# Design review: a minibinder against UPF0225 protein BKD30_07585

This site on the bacterial UPF0225 protein BKD30_07585 asks a binder to cover charged and nonpolar surface at once. Its strands and adjoining loop are rich in arginine, with glycine, alanine and valine lying among the long, positive side chains.

Target sequence: MSTESGRVAGSGPTASRPAGSRPAARACPCGSGAGYTECCGPLHDGGSAPTAEALMRSRYSAYALGLDAYLRDSWHPSTRPLAIELDDGTQWRRLQIVDVDRGGADDDVGVVEYRAGYRNPRGAAVLHERSRFRRENGRWLYVDGDMLT

Starting design, 93 residues: NKKKEEKRKKLAEAIKKDTEKSEKLLNFLEKNGGEEISLEDLEKFIDKVEALKWDISNFIFKEAENIEEMKEYYKRASKVYKALEKILAKRLQ

Modelled complex:
Amino acid sequence: MSTESGRVAGSGPTASRPAGSRPAARACPCGSGAGYTECCGPLHDGGSAPTAEALMRSRYSAYALGLDAYLRDSWHPSTRPLAIELDDGTQWRRLQIVDVDRGGADDDVGVVEYRAGYRNPRGAAVLHERSRFRRENGRWLYVDGDMLT
Amino acid sequence: NKKKEEKRKKLAEAIKKDTEKSEKLLNFLEKNGGEEISLEDLEKFIDKVEALKWDISNFIFKEAENIEEMKEYYKRASKVYKALEKILAKRLQ
Repeated sequence: MSTESGRVAGSGPTASRPAGSRPAARACPCGSGAGYTECCGPLHDGGSAPTAEALMRSRYSAYALGLDAYLRDSWHPSTRPLAIELDDGTQWRRLQIVDVDRGGADDDVGVVEYRAGYRNPRGAAVLHERSRFRRENGRWLYVDGDMLT
Repeated sequence: NKKKEEKRKKLAEAIKKDTEKSEKLLNFLEKNGGEEISLEDLEKFIDKVEALKWDISNFIFKEAENIEEMKEYYKRASKVYKALEKILAKRLQ
């Protein structure tokens, strides 16, 4: 869950914000062509993803923006790691959705295959994953995936 | 079909040409100590080579033919990328 409100991190004049400011008019990191506030932002602010693809895009944006709480809360409990490490120098540059199998409004399972271009200290490369999603209690959750790189 | 094959050939030729251009520019920069262009232009060049690598990777992923040749161009573009990053790091010290 994203924490954009002024009550975030407490109530005093020294209340901290999440790392990395997000300008309201910036393009969504997921590369949809829409602005962040009309794409992944509402999902980060507590909205429900309508499809597995929408959840996948929002999780990609969360990785790009360092929103570890959102990543944990959108992770299926059966596969959720104990901790999520986002400060590893990876810069997410591009996202391409390769295929979507189910994951629609009337489905309870879905698979999203994607390719993501990234840059880190070792160079620039591509992550290619087929990710599995499950809808439980009206919420899409990330389960796990197969690395195809 | 003929249109798909012509488009694929054009894309492969563009990849080869862009890779060769990037190698020539890298060679120029290495011969002259890497200070012949501005930091802004060096960063743009790095971004262009990154985009080139993305395009080659997509070609390899999408096409059934010429994969081994394009893997070699990917390695060549990767060498250019890494060399440019070293030049940038040196400029920022």

The binder meets the site mainly through helix 2, with support from helix 3. Every structure and every effect on binding described here is a computational estimate, not a measurement. Each round edits one binder position and is compared with the running best, initially the starting design.

1. K to R at position 53 is expected to reduce affinity sharply. On helix 2, the lysine hydrogen-bonds to the backbone of target A124, whereas the arginine variant cannot be placed reliably. The charge is the same, so the broader guanidinium group may be what fits poorly. K53 stays.

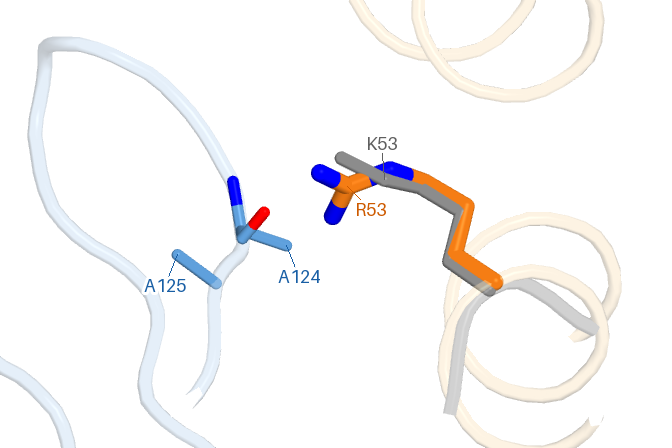
K (gray) to R (orange) at position 53, overlaid on the earlier pose, with target A124 and A125 in blue. Throughout, dashed lines are the polar contacts of just the one model drawn; only those that persist from model to model count as bonds in the text.

2. Y to S at position 81 is predicted to be strongly deleterious. This helix 3 tyrosine lies against target G123 and A124 and hydrogen-bonds to R119. With serine, no dependable complex emerges, probably because so short a side chain cannot replace the ring's reach. The edit is dropped.

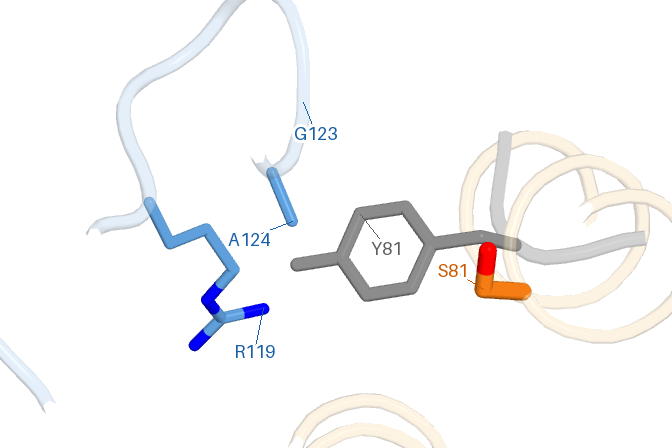
Y to S at position 81, beside target R119, G123 and A124.

3. With N to W at position 58, computed binding goes down steeply. The helix 2 asparagine hydrogen-bonds to target R115. Tryptophan lacks its acceptor oxygen and adds bulk, either of which could explain why the binder's placement becomes uncertain. N58 is kept.

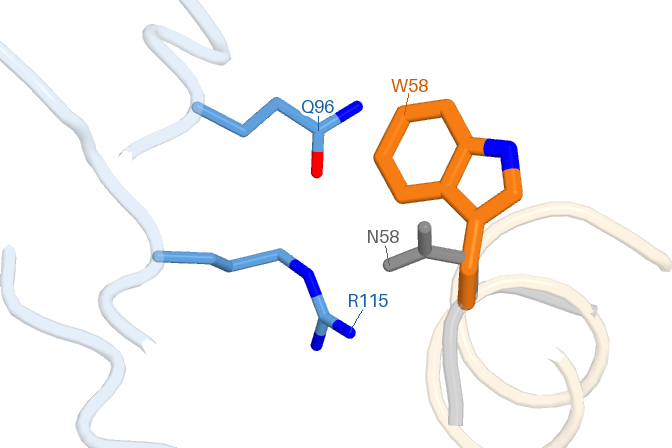
N to W at position 58, overlaid on the earlier pose near target Q96 and R115.

4. S to D at position 57 is predicted to be severely damaging. The serine, also on helix 2, hydrogen-bonds to target R115. Aspartate could in principle pair with that arginine, yet no convincing complex results, suggesting that fit matters more here than complementary charge. Serine remains.

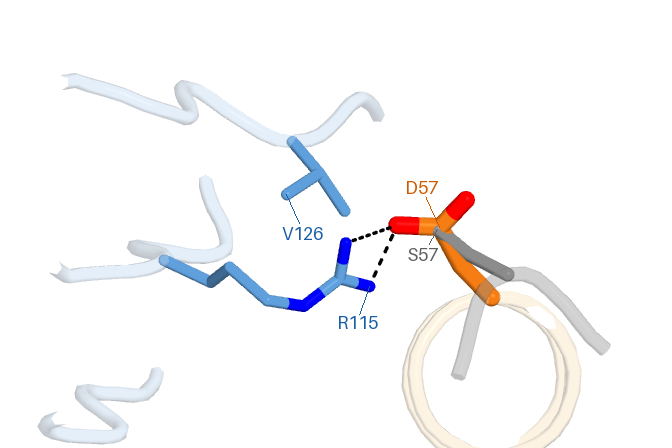
S to D at position 57, with target R115 and V126.

5. W to Q at position 54 is expected to reduce affinity greatly. From helix 2, the tryptophan covers target R94, Q96, R115, A116, G117 and V126. Glycine's lack of a side chain likely leaves a hollow that the flat indole fills and glutamine cannot. The variant has no reliable placement and is set aside.

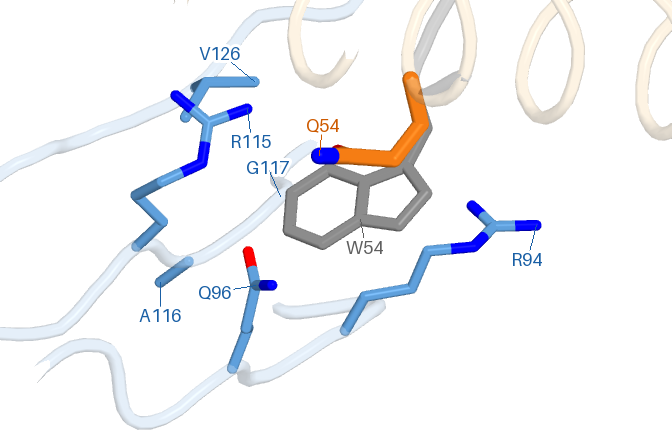
W to Q at position 54, overlaid on the earlier pose by target R94, G117 and V126.

6. E to Q at position 85 is predicted to be beneficial. The helix 3 glutamate only grazes target R119, while glutamine hydrogen-bonds to the backbone of target N120. An amide can donate a hydrogen bond where a carboxylate cannot, which plausibly suits this loop. The variant becomes the running best.

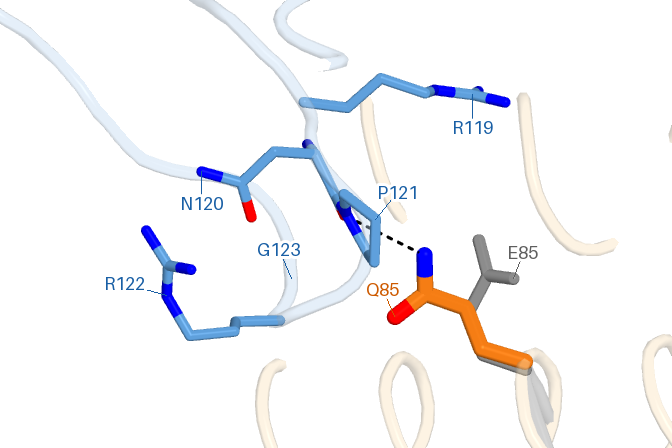
E to Q at position 85, alongside target R119 through G123.

7. After Y to W at position 74, computed binding goes down. The helix 3 tyrosine sits at the fringe of the interface, brushing target A124 and A125, and tryptophan brushes only A124. Such faint contacts do not explain the decline. Y74 is retained.

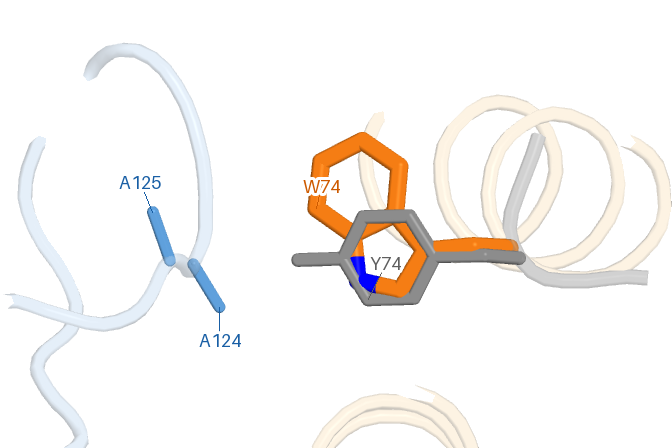
Y to W at position 74, near target A124 and A125.

8. N to H at position 58 is predicted to be highly damaging. Asparagine's hydrogen bond to target R115 gives way to an uncertain binding arrangement. Histidine can also accept a hydrogen bond, but its ring may hold the acceptor at an unsuitable distance or angle. The running best is unchanged.

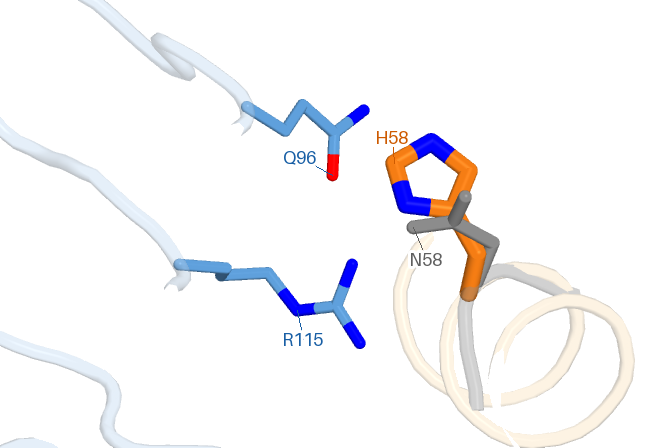
N to H at position 58, superimposed on the earlier pose with target Q96 and R115.

9. Y to F at position 81 is expected to enhance affinity. Losing the hydroxyl removes the hydrogen bond to target R119, but the ring now rests against that arginine as well as G123 and A124. Together with round 2, this suggests that the ring is the useful part. F81 joins Q85 in the running best.

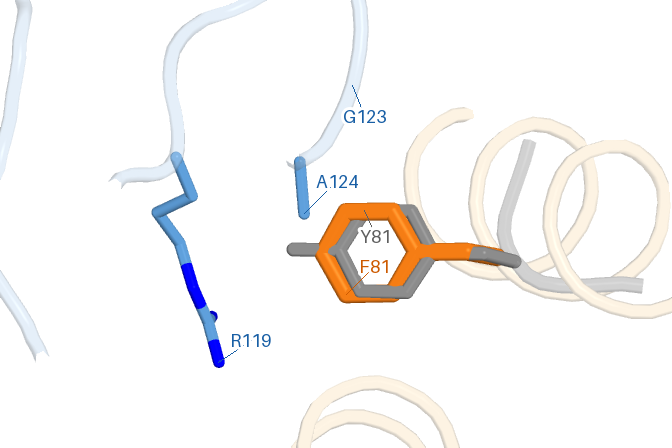
Y to F at position 81, with target R119, G123 and A124.

10. F to W at position 81 sends computed binding far down. The larger ring still meets target R119, G123 and A124. Elsewhere, hydrogen bonds appear between the binder's S57 backbone and target R115, and between binder Y74 and the target's A124 backbone. However, binder E50 loses its packing against target R93 and its salt bridge to R94, and binder Q85 loses its bond to target N120. The extra bulk seems to shift the interface at a net cost, so F81 stays.

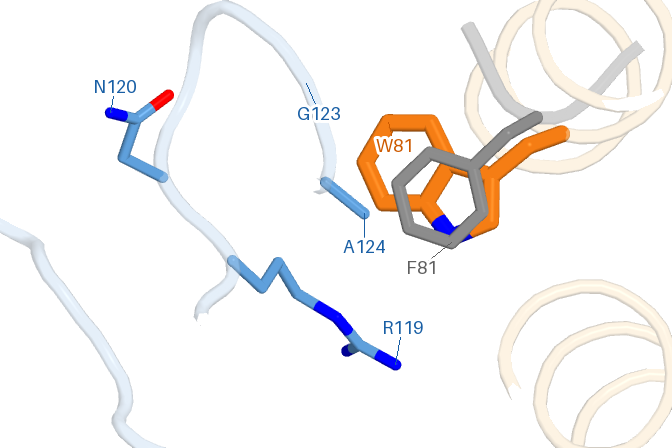
F to W at position 81, among target R119, N120, G123 and A124.

11. N to R at position 58 is expected to reduce affinity by a wide margin. A hydrogen-bond partner of target R115 becomes a like charge, and the model settles on no clear complex. Repulsion may contribute, but the tryptophan and histidine results suggest a broader need for asparagine's compact amide. It is kept.

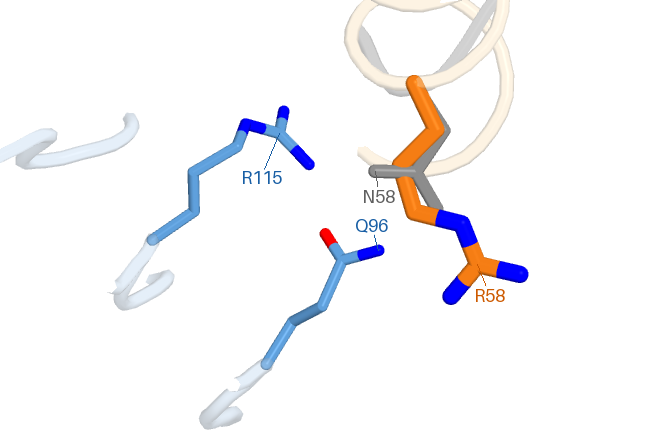
N to R at position 58, overlaid on the earlier pose beside target Q96 and R115.

12. E to M at position 50 is predicted to be very deleterious. This helix 2 glutamate leans on target R93 and forms salt bridges with R93, R94 and R119. Methionine presumably leaves that positive cluster short of a countercharge, and the binder's position becomes doubtful. E50 remains.

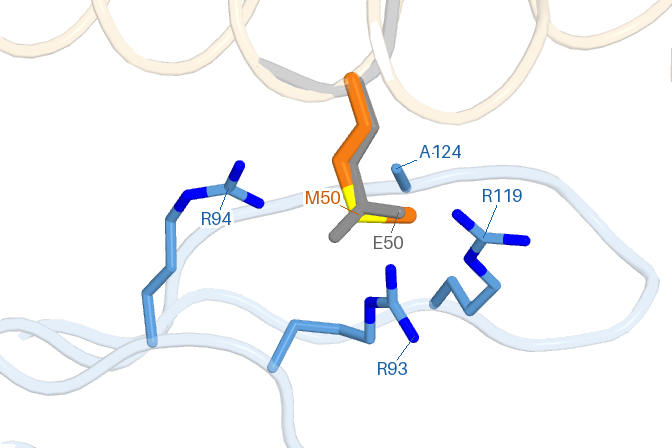
E to M at position 50, overlaid on the earlier pose with target R93, R94 and R119.

13. K to F at position 53 is predicted to be advantageous. Lysine's hydrogen bond to the target A124 backbone is exchanged for ring contact with A124 and A125. Covering these alanines may help, as may removing a positive charge near an arginine-rich surface, a charge that round 1 preserves. F53 is carried forward.

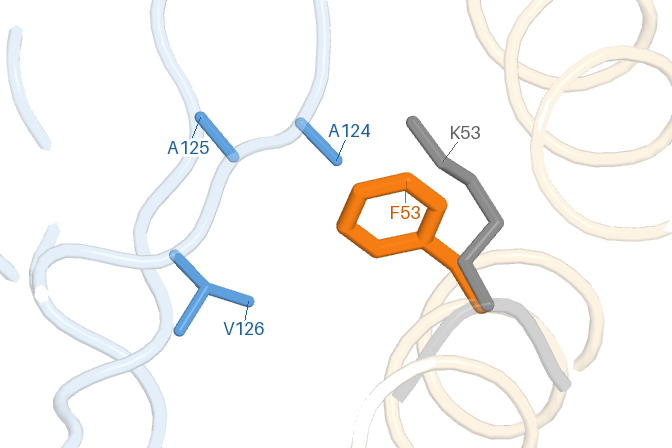
K to F at position 53, next to target A124, A125 and V126.

14. With F to Q at position 61, computed binding goes down markedly. The helix 2 phenylalanine nestles against target V98, R115 and H128, while the glutamine variant lacks a trustworthy placement. A flexible, polar amide is probably a poor substitute for that aromatic face. The edit is discarded.

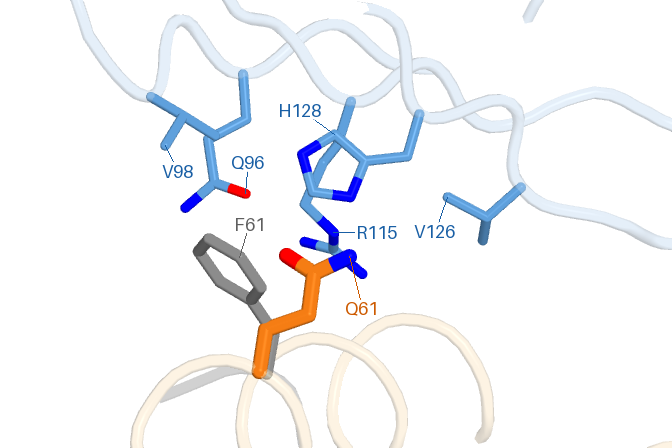
F to Q at position 61, superimposed on the earlier pose with target V98, R115 and H128.

15. W to R at position 54 is predicted to be severely deleterious. Without the indole across target G117 and its neighbours, the bound arrangement is unresolved. Arginine likely covers the patch poorly and would also bring positive charge near target R94 and R115. W54 stays.

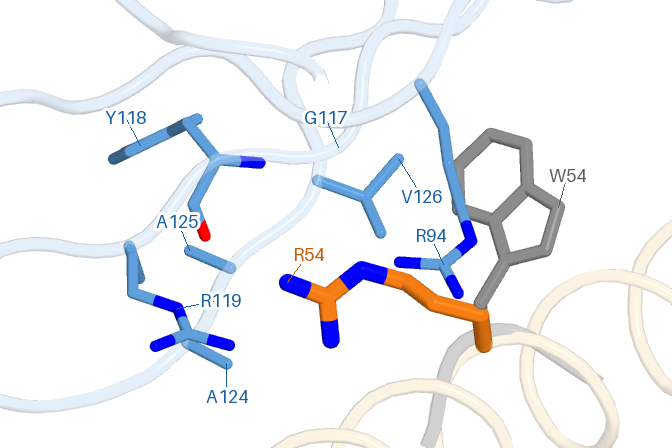
W to R at position 54, overlaid on the earlier pose near target R94, G117, R119 and V126.

16. S to T at position 57 is expected to reduce affinity drastically. In the running best, serine hydrogen-bonds to target R115 through both backbone and side chain. Threonine keeps the hydroxyl but yields no reliable complex. As with aspartate, there may be too little room for anything larger, and serine is retained.

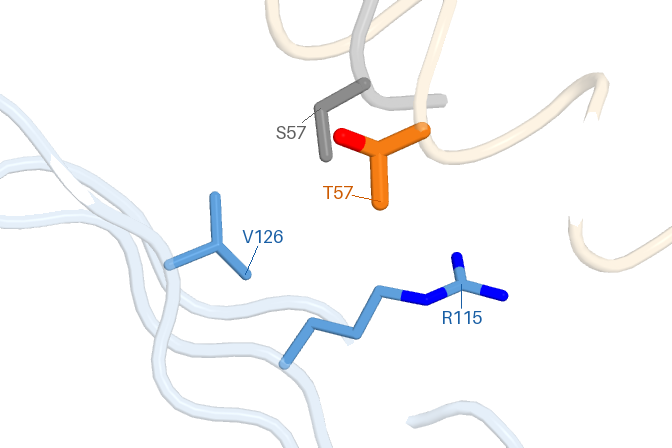
S to T at position 57, beside target R115 and V126.

17. W to V at position 54 is predicted to be strongly damaging. Tryptophan's broad contact with the target strands gives way to an ill-defined complex. Valine is nonpolar but small, so, taken with glutamine and arginine, it points to a need for the indole's size and shape. The running best stands.

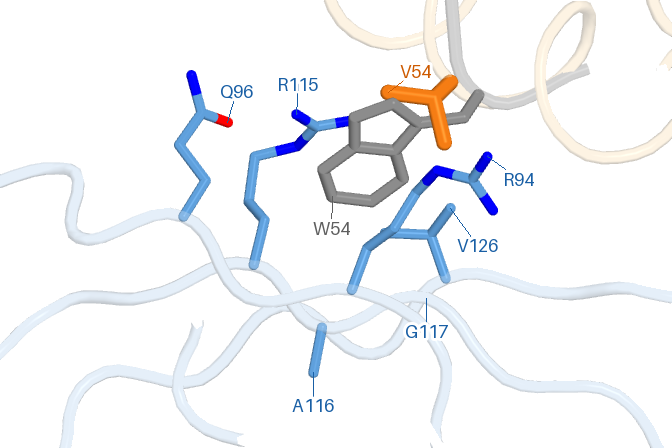
W to V at position 54, overlaid on the earlier pose with target Q96, G117 and V126.

The best design overall comes from round 13 and carries K to F at position 53, Y to F at position 81 and E to Q at position 85. Its predicted binding is far better than that of the start, and its interface is modelled with confidence. In that model, binder Q85 bonds to the backbones of target N120 and G123, and binder K82 lies against target R122.

Final sequence: NKKKEEKRKKLAEAIKKDTEKSEKLLNFLEKNGGEEISLEDLEKFIDKVEALFWDISNFIFKEAENIEEMKEYYKRASKVFKALQKILAKRLQ

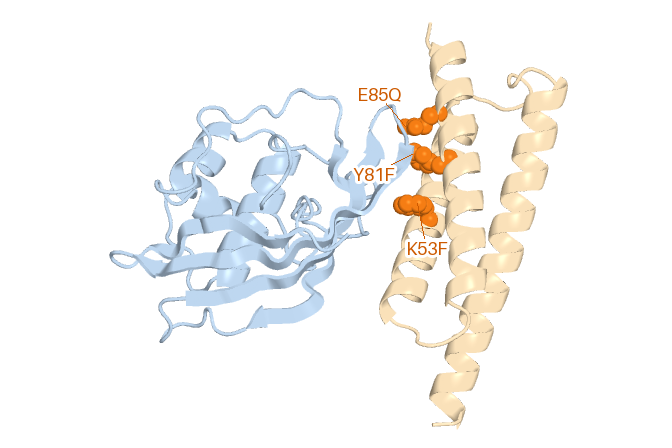
The final complex, with the target pale blue, the binder pale orange and side chains that differ from the start as orange spheres.

For this target, the predictions favor acidic residues at binder positions 47 and 50, facing the target's arginine cluster around R93 and R119, although only position 50 is tested. They favor aromatic cover across the strands: tryptophan at 54 over target G117, phenylalanine at 61 by target V98 and H128, and phenylalanines at 53 and 81 around target A124. The preferred neutral hydrogen-bond partners are serine at 57 and asparagine at 58 for target R115, and glutamine at 85 for the loop backbone.

The same predictions argue against removing the charge at 50, giving up the rings at 54, 61 or 81, enlarging 57 or 58, using tryptophan at 74 or 81, and presenting arginine at 53, 54 or 58 to this already positive surface.